Nanobody variants against a plasmid stabilization system protein

The target is a plasmid stabilization system protein from Planctomycetota, or possibly one domain of it, with this sequence: MARVRYSQLASSDLYENSEFIARDKPEAAYRWVEKIESACRTLATNPEMGQRRISKNHGPCRSFSCGSYVIFFRALDDGVEIVRIVRGERDLDNV

Its binding site is mostly helical, mixing aromatic and aliphatic side chains with glutamates. The binder is a 124-residue nanobody, which starts as: QVQLQESGGGLVQPGGSLRLSCAASGFVLSVHNMSWVRQAPGEGREWVSGIGGLSGSTDYADSVKGRFTIARDNVKNTLYLLMDSLKSDDTAVYYCAKISNSGSIRDIGAFSSWGQGTQVTVSS

Numbering runs sequentially along each chain, without an antibody scheme. The structures and binding changes described here are computed, not measured at the bench. Every edit is in the binder, and each variant is compared with the parent, meaning the best design so far.

The first variant is p.Leu54Ile + p.Asn101Gly. Leu54, in the binder's CDR2 loop, rests on target Ser18, while Asn101 in CDR3 lies against target Glu34. The pair is predicted to be helpful and is carried forward. Ile54 keeps Ser18, adds target Glu19, Ala29 and Tyr30, and makes a backbone hydrogen bond to target Tyr15. Binder Asn33 and framework Val75 gain contact with target Tyr30 and Gln8 respectively, though binder Ser30 leaves Tyr15. Broader packing may explain the gain, but neither edit is tested alone.

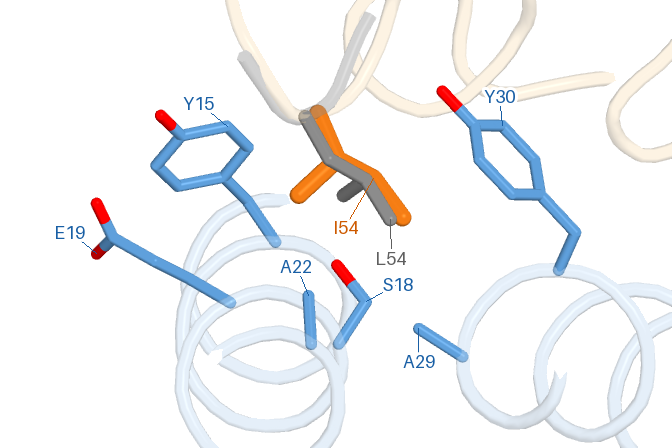
The p.Leu54Ile edit, old side chain gray and new orange, with target Tyr15, Ser18, Glu19, Ala22, Ala29 and Tyr30 in blue. Dashes in these pictures mark polar contacts in a single prediction; the discussion ignores those that don't recur across predictions.

In CDR1, p.Asn33Ala shortens a residue that lies against target Tyr30 and hydrogen-bonds to it. This is predicted to be harmful, so the parent stays. Ala33 has no lasting contact, and binder Ile54 loses its backbone bond to target Tyr15. A methyl group probably cannot replace the amide's reach and polarity.

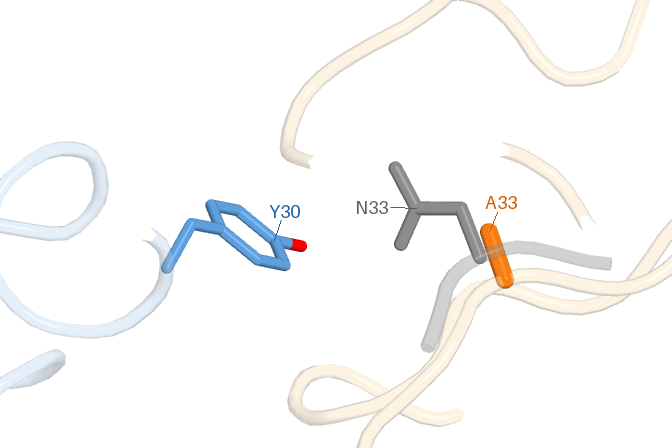
The p.Asn33Ala edit beside target Tyr30.

Next comes p.Gly53Ala + p.Phe111Ile. Gly53 in CDR2 only grazes target Tyr15 and Tyr30, and Phe111 in CDR3 has no consistent partner on the target. Predicted to be helpful, this variant becomes the parent. Ala53 settles against Tyr30 and binder Ser30 regains Tyr15, while binder Ile54 loses target Ala29. The added methyl plausibly fills a small gap, although Ile111, still out of steady contact, could contribute indirectly.

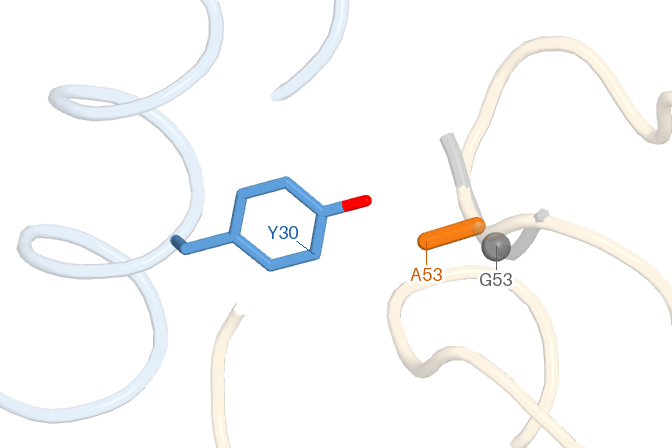
The p.Gly53Ala edit beside target Tyr30.

The variant p.Gly26Val + p.Val28Tyr enlarges two CDR1 residues. Gly26 skims target Val4 and Tyr6, and Val28 nestles among target Tyr6, Ser11 and Leu14. The combination is predicted to be very harmful and is dropped. No reliable arrangement of the complex emerges, so crowding by either larger side chain is only a guess.

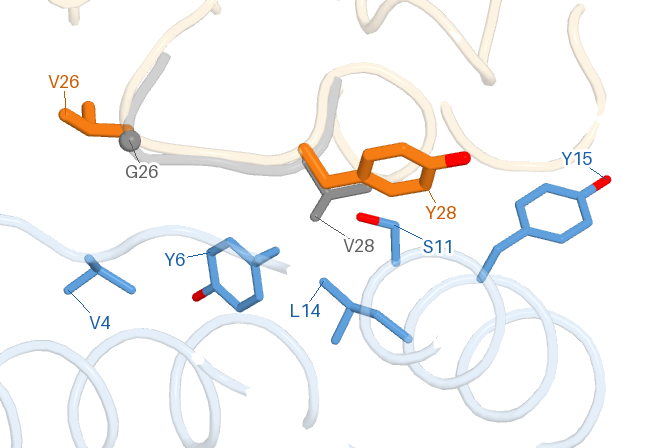
The p.Gly26Val + p.Val28Tyr edits with target Val4, Tyr6, Ser11, Leu14 and Tyr15.

With p.Asn33Asp + p.Ile54Glu, two neutral residues become acids. Asn33 bonds to target Tyr30, and Ile54 lies against target Tyr15, Ser18 and Glu19. The change is predicted to be severely harmful, and the parent stands. The binder cannot be placed with confidence. Burying a carboxylate is costly, especially near another such as Glu19, which offers a possible reason.

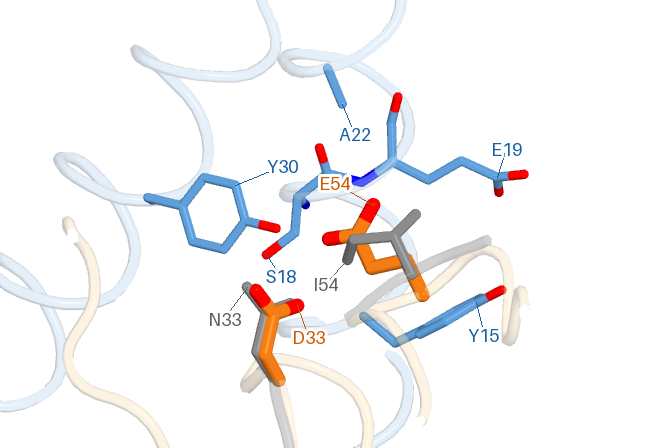
The p.Asn33Asp + p.Ile54Glu edits, laid onto the parent's pose, with target Tyr15, Ser18, Glu19, Ala22 and Tyr30.

In p.Val31Arg + p.Ser102His, the CDR1 valine being replaced touches target Leu14, Tyr15 and Val33, while the CDR3 serine hydrogen-bonds to target Glu27 and touches target Tyr30. This variant is predicted to be very harmful and is not kept. Its contacts are too uncertain to read. A long, charged arginine probably suits the hydrophobic patch poorly, but histidine might also disrupt the serine's bond.

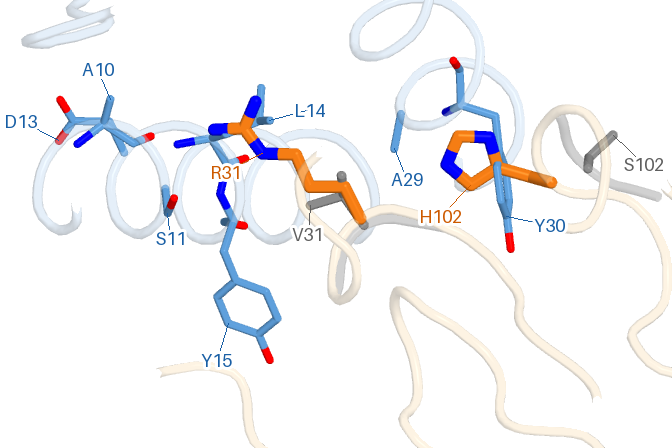
The p.Val31Arg + p.Ser102His edits, laid onto the parent's pose, with target Ala10, Ser11, Asp13, Leu14, Tyr15, Ala29 and Tyr30.

The pair p.Phe27Val + p.Val31Leu exchanges hydrophobic residues in CDR1. Phe27 brushes target Tyr6 and Glu37, and Val31 sits on target Leu14, Tyr15 and Val33. The exchange is predicted to be strongly harmful and is discarded. There is no trustworthy pose to explain why. Position 31 may lack room for anything longer than valine, or Phe27 may support the loop from within.

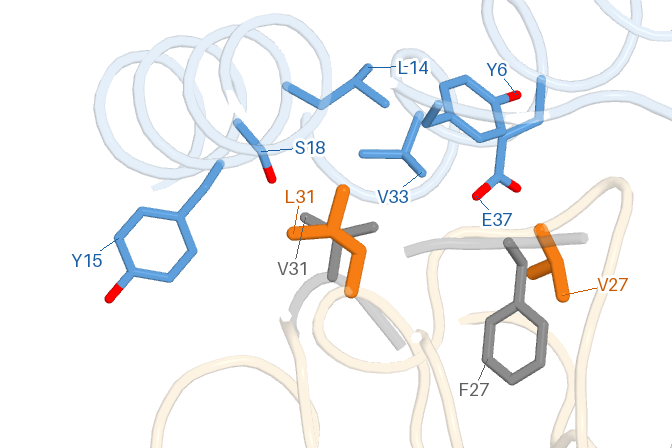
The p.Phe27Val + p.Val31Leu edits with target Tyr6, Leu14, Tyr15, Ser18, Val33 and Glu37.

The single edit p.Ile54Phe puts a ring where isoleucine meets target Tyr15, Ser18 and Glu19. It is predicted to be helpful and passes into the parent. Phe54 retains the backbone bond to Tyr15 and the contacts with Ser18 and Glu19, and extends to target Ala22, Ala29, Tyr30 and Val33. The broad ring probably covers this largely nonpolar surface better than isoleucine does.

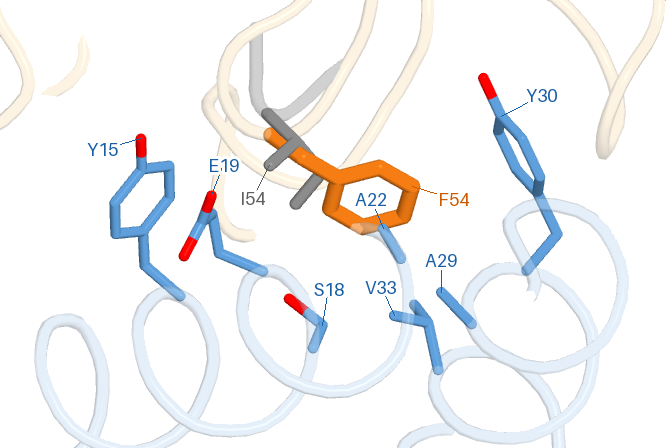
The p.Ile54Phe edit with target Tyr15, Ser18, Glu19, Ala22, Ala29, Tyr30 and Val33.

In CDR3, p.Gly101Glu replaces a glycine in faint contact with target Tyr30. The parent is retained, as the edit is predicted to be harmful. Glu101 lands close to target Glu34, making repulsion between negative charges the likely cause.

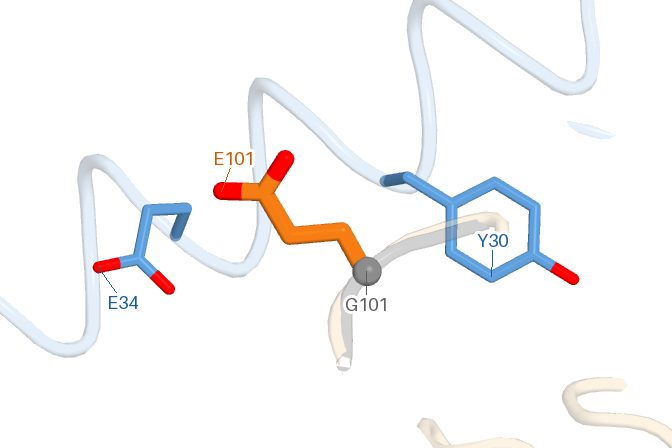
The p.Gly101Glu edit with target Tyr30 and Glu34.

Further along that loop, p.Ser104Asn alters a residue with no persistent target contact. It is predicted to be harmless, but brings no clear gain and is not adopted. Asn104 finds no regular partner either, which probably explains the indifference.

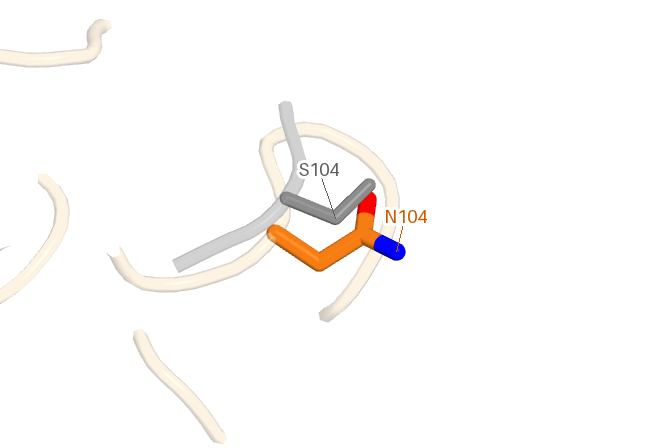
The p.Ser104Asn edit, with no target residue near enough to draw.

The variant p.Asn33Ala + p.Phe54Leu changes both the amide bonded to target Tyr30 and the ring that reaches from target Ser18 across to Tyr30. Together the edits are predicted to be harmful, and neither is kept. Ala33 loses contact, binder Ala53 leaves Tyr30, and Leu54 reaches only target Tyr15, Ser18 and Glu19. A looser hold on Tyr30 is a plausible reason, consistent with p.Asn33Ala alone.

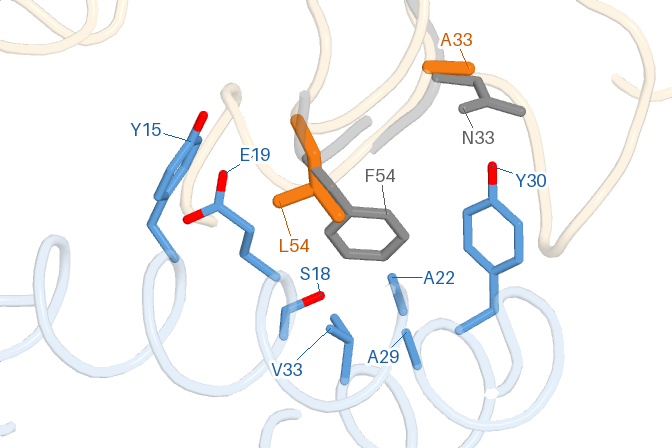
The p.Asn33Ala + p.Phe54Leu edits with target Tyr15, Ser18, Glu19, Ala22, Ala29, Tyr30 and Val33.

In p.Phe54Leu + p.Ser55Gln, the same ring is replaced along with its CDR2 neighbor, a serine hydrogen-bonded to target Glu19. This pair is predicted to be harmless, leaving the parent in place. Leu54 touches target Tyr15, Ser18 and Glu19 without the backbone bond, and Gln55 merely brushes Tyr15 and Glu19. These thinner contacts do not explain the even result, which cautions against treating the ring as indispensable.

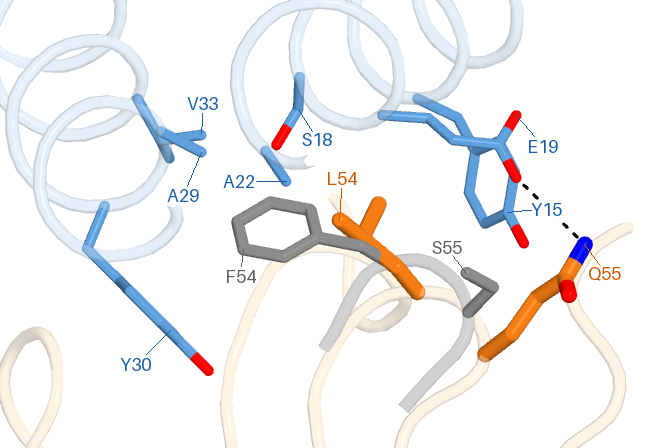
The p.Phe54Leu + p.Ser55Gln edits with target Tyr15, Ser18, Glu19, Ala22, Ala29, Tyr30 and Val33.

Both residues changed in p.Asn33Phe + p.Phe54Met touch target Tyr30, Asn33 with a hydrogen bond. The variant is predicted to be very harmful and is set aside. Phe33 and Met54 still meet Tyr30, but that bond is gone, binder Ala53 loses Tyr30, and binder Ser102 loses its bond to target Glu27. A bulky ring at 33 may displace neighboring contacts, though methionine's share cannot be separated.

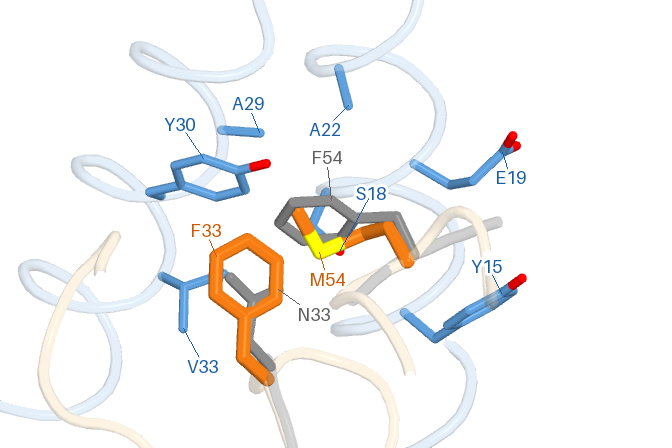
The p.Asn33Phe + p.Phe54Met edits with target Tyr15, Ser18, Glu19, Ala22, Ala29, Tyr30 and Val33.

With p.Phe54Leu + p.Ser55Pro, the edits again fall on the ring reaching target Tyr30 and the serine bonded to target Glu19. They are predicted to be harmful, so the parent is unchanged. Leu54 touches target Tyr15, Ser18 and Glu19, while Pro55 leans on Tyr15. Since leucine is tolerated alongside glutamine, suspicion falls on proline, whose rigid backbone may distort the loop.

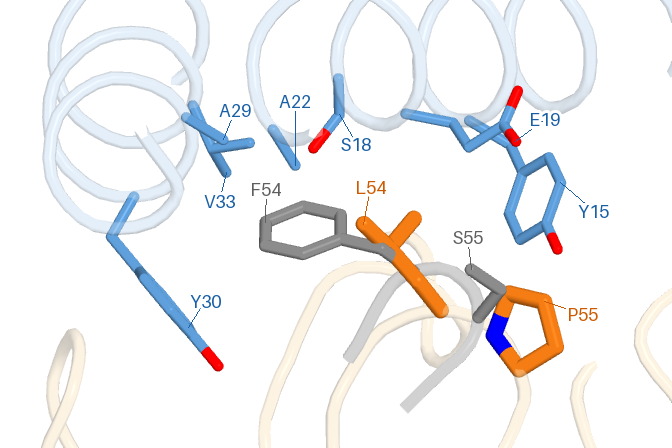
The p.Phe54Leu + p.Ser55Pro edits with target Tyr15, Ser18, Glu19, Ala22, Ala29, Tyr30 and Val33.

On its own, p.Ser55Gly replaces the serine bonded to target Glu19. The edit is predicted to be harmless and is not carried forward. Gly55 just grazes target Tyr15, and both the Glu19 bond and binder Phe54's backbone bond to Tyr15 disappear. Those bonds apparently add little, perhaps because water can satisfy the same groups.

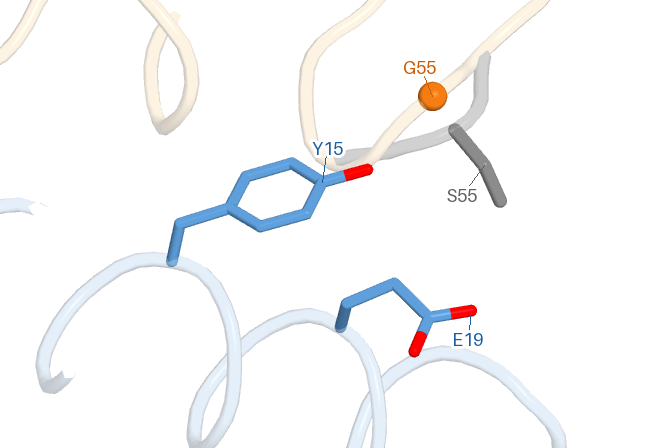
The p.Ser55Gly edit with target Tyr15 and Glu19.

Back in CDR1, p.Val28Trp changes the valine seated among target Tyr6, Ser11 and Leu14. It is predicted to be severely harmful and is rejected. Trp28 keeps Ser11 and Leu14, loses Tyr6, and makes a backbone bond to target Glu37, while binder Gly26 gains one to target Arg41. However, binder Val31 leaves Leu14 and binder Asn33 loses target Tyr30 entirely. The large indole seems to shift the binder, at a cost the new bonds cannot repay.

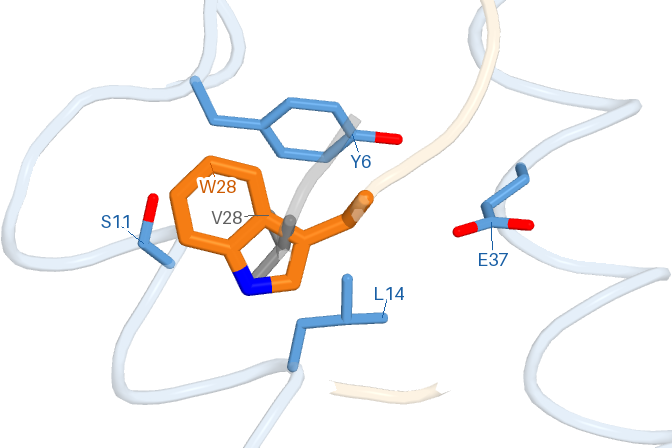
The p.Val28Trp edit with target Tyr6, Ser11, Leu14 and Glu37.

The variant p.Gly53's successor alanine and the adjacent ring, both resting on target Tyr30, are replaced in p.Ala53Trp + p.Phe54Arg. This is predicted to be very harmful, and the parent remains. Trp53 takes over target Tyr15, Ser18, Glu19 and Ala22. Arg54 forms a salt bridge with Glu19 and bonds to the Ala22 backbone, but approaches the positive charge of target Arg23. Binder Ser30 loses Tyr15, and binder Asn33 loses Tyr30. Withdrawal from Tyr30, with possible repulsion, likely outweighs the salt bridge.

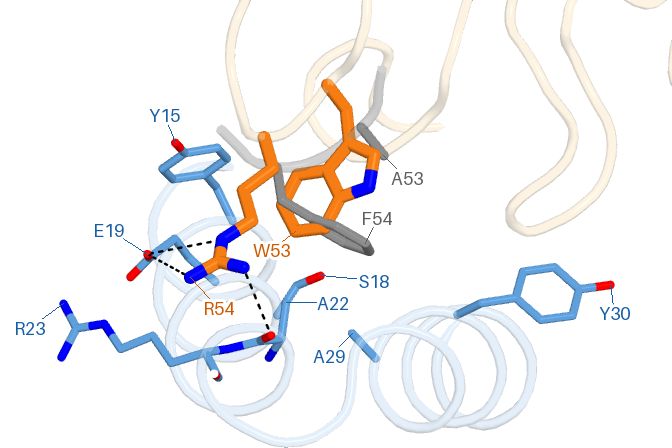
The p.Ala53Trp + p.Phe54Arg edits with target Tyr15, Ser18, Glu19, Ala22, Arg23, Ala29 and Tyr30.

The best design overall carries p.Gly53Ala + p.Leu54Phe + p.Asn101Gly + p.Phe111Ile. It is predicted to be far better than the start, with a confidently modelled interface, and its sequence is: QVQLQESGGGLVQPGGSLRLSCAASGFVLSVHNMSWVRQAPGEGREWVSGIGAFSGSTDYADSVKGRFTIARDNVKNTLYLLMDSLKSDDTAVYYCAKISGSGSIRDIGAISSWGQGTQVTVSS

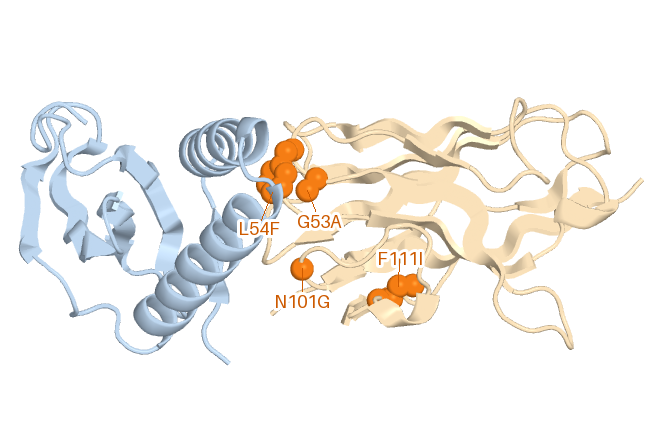
The whole final complex, target pale blue and binder pale orange, with side chains that differ from the start as orange spheres.

Against this target, the predictions favor compact hydrophobic residues in CDR1: Val28 against target Tyr6, Ser11 and Leu14, and Val31 against target Leu14, Tyr15 and Val33. They also favor surrounding target Tyr30 with a hydrogen-bonding asparagine at binder position 33, a small alanine at 53 and a hydrophobic residue at 54, where phenylalanine beats isoleucine and leucine can suffice alongside Gln55. Binder His32 and Ser102 supply polar links to target Glu37 and Glu27 respectively, though neither is tested alone, while binder positions 55 and 104 allow some freedom.

The predictions disfavor bulk at binder position 28, loss of the amide at 33 and an acid at 101. On the less direct evidence of paired edits, they also argue against longer side chains at 31, bulk at 53, either charge at 54 and proline at 55.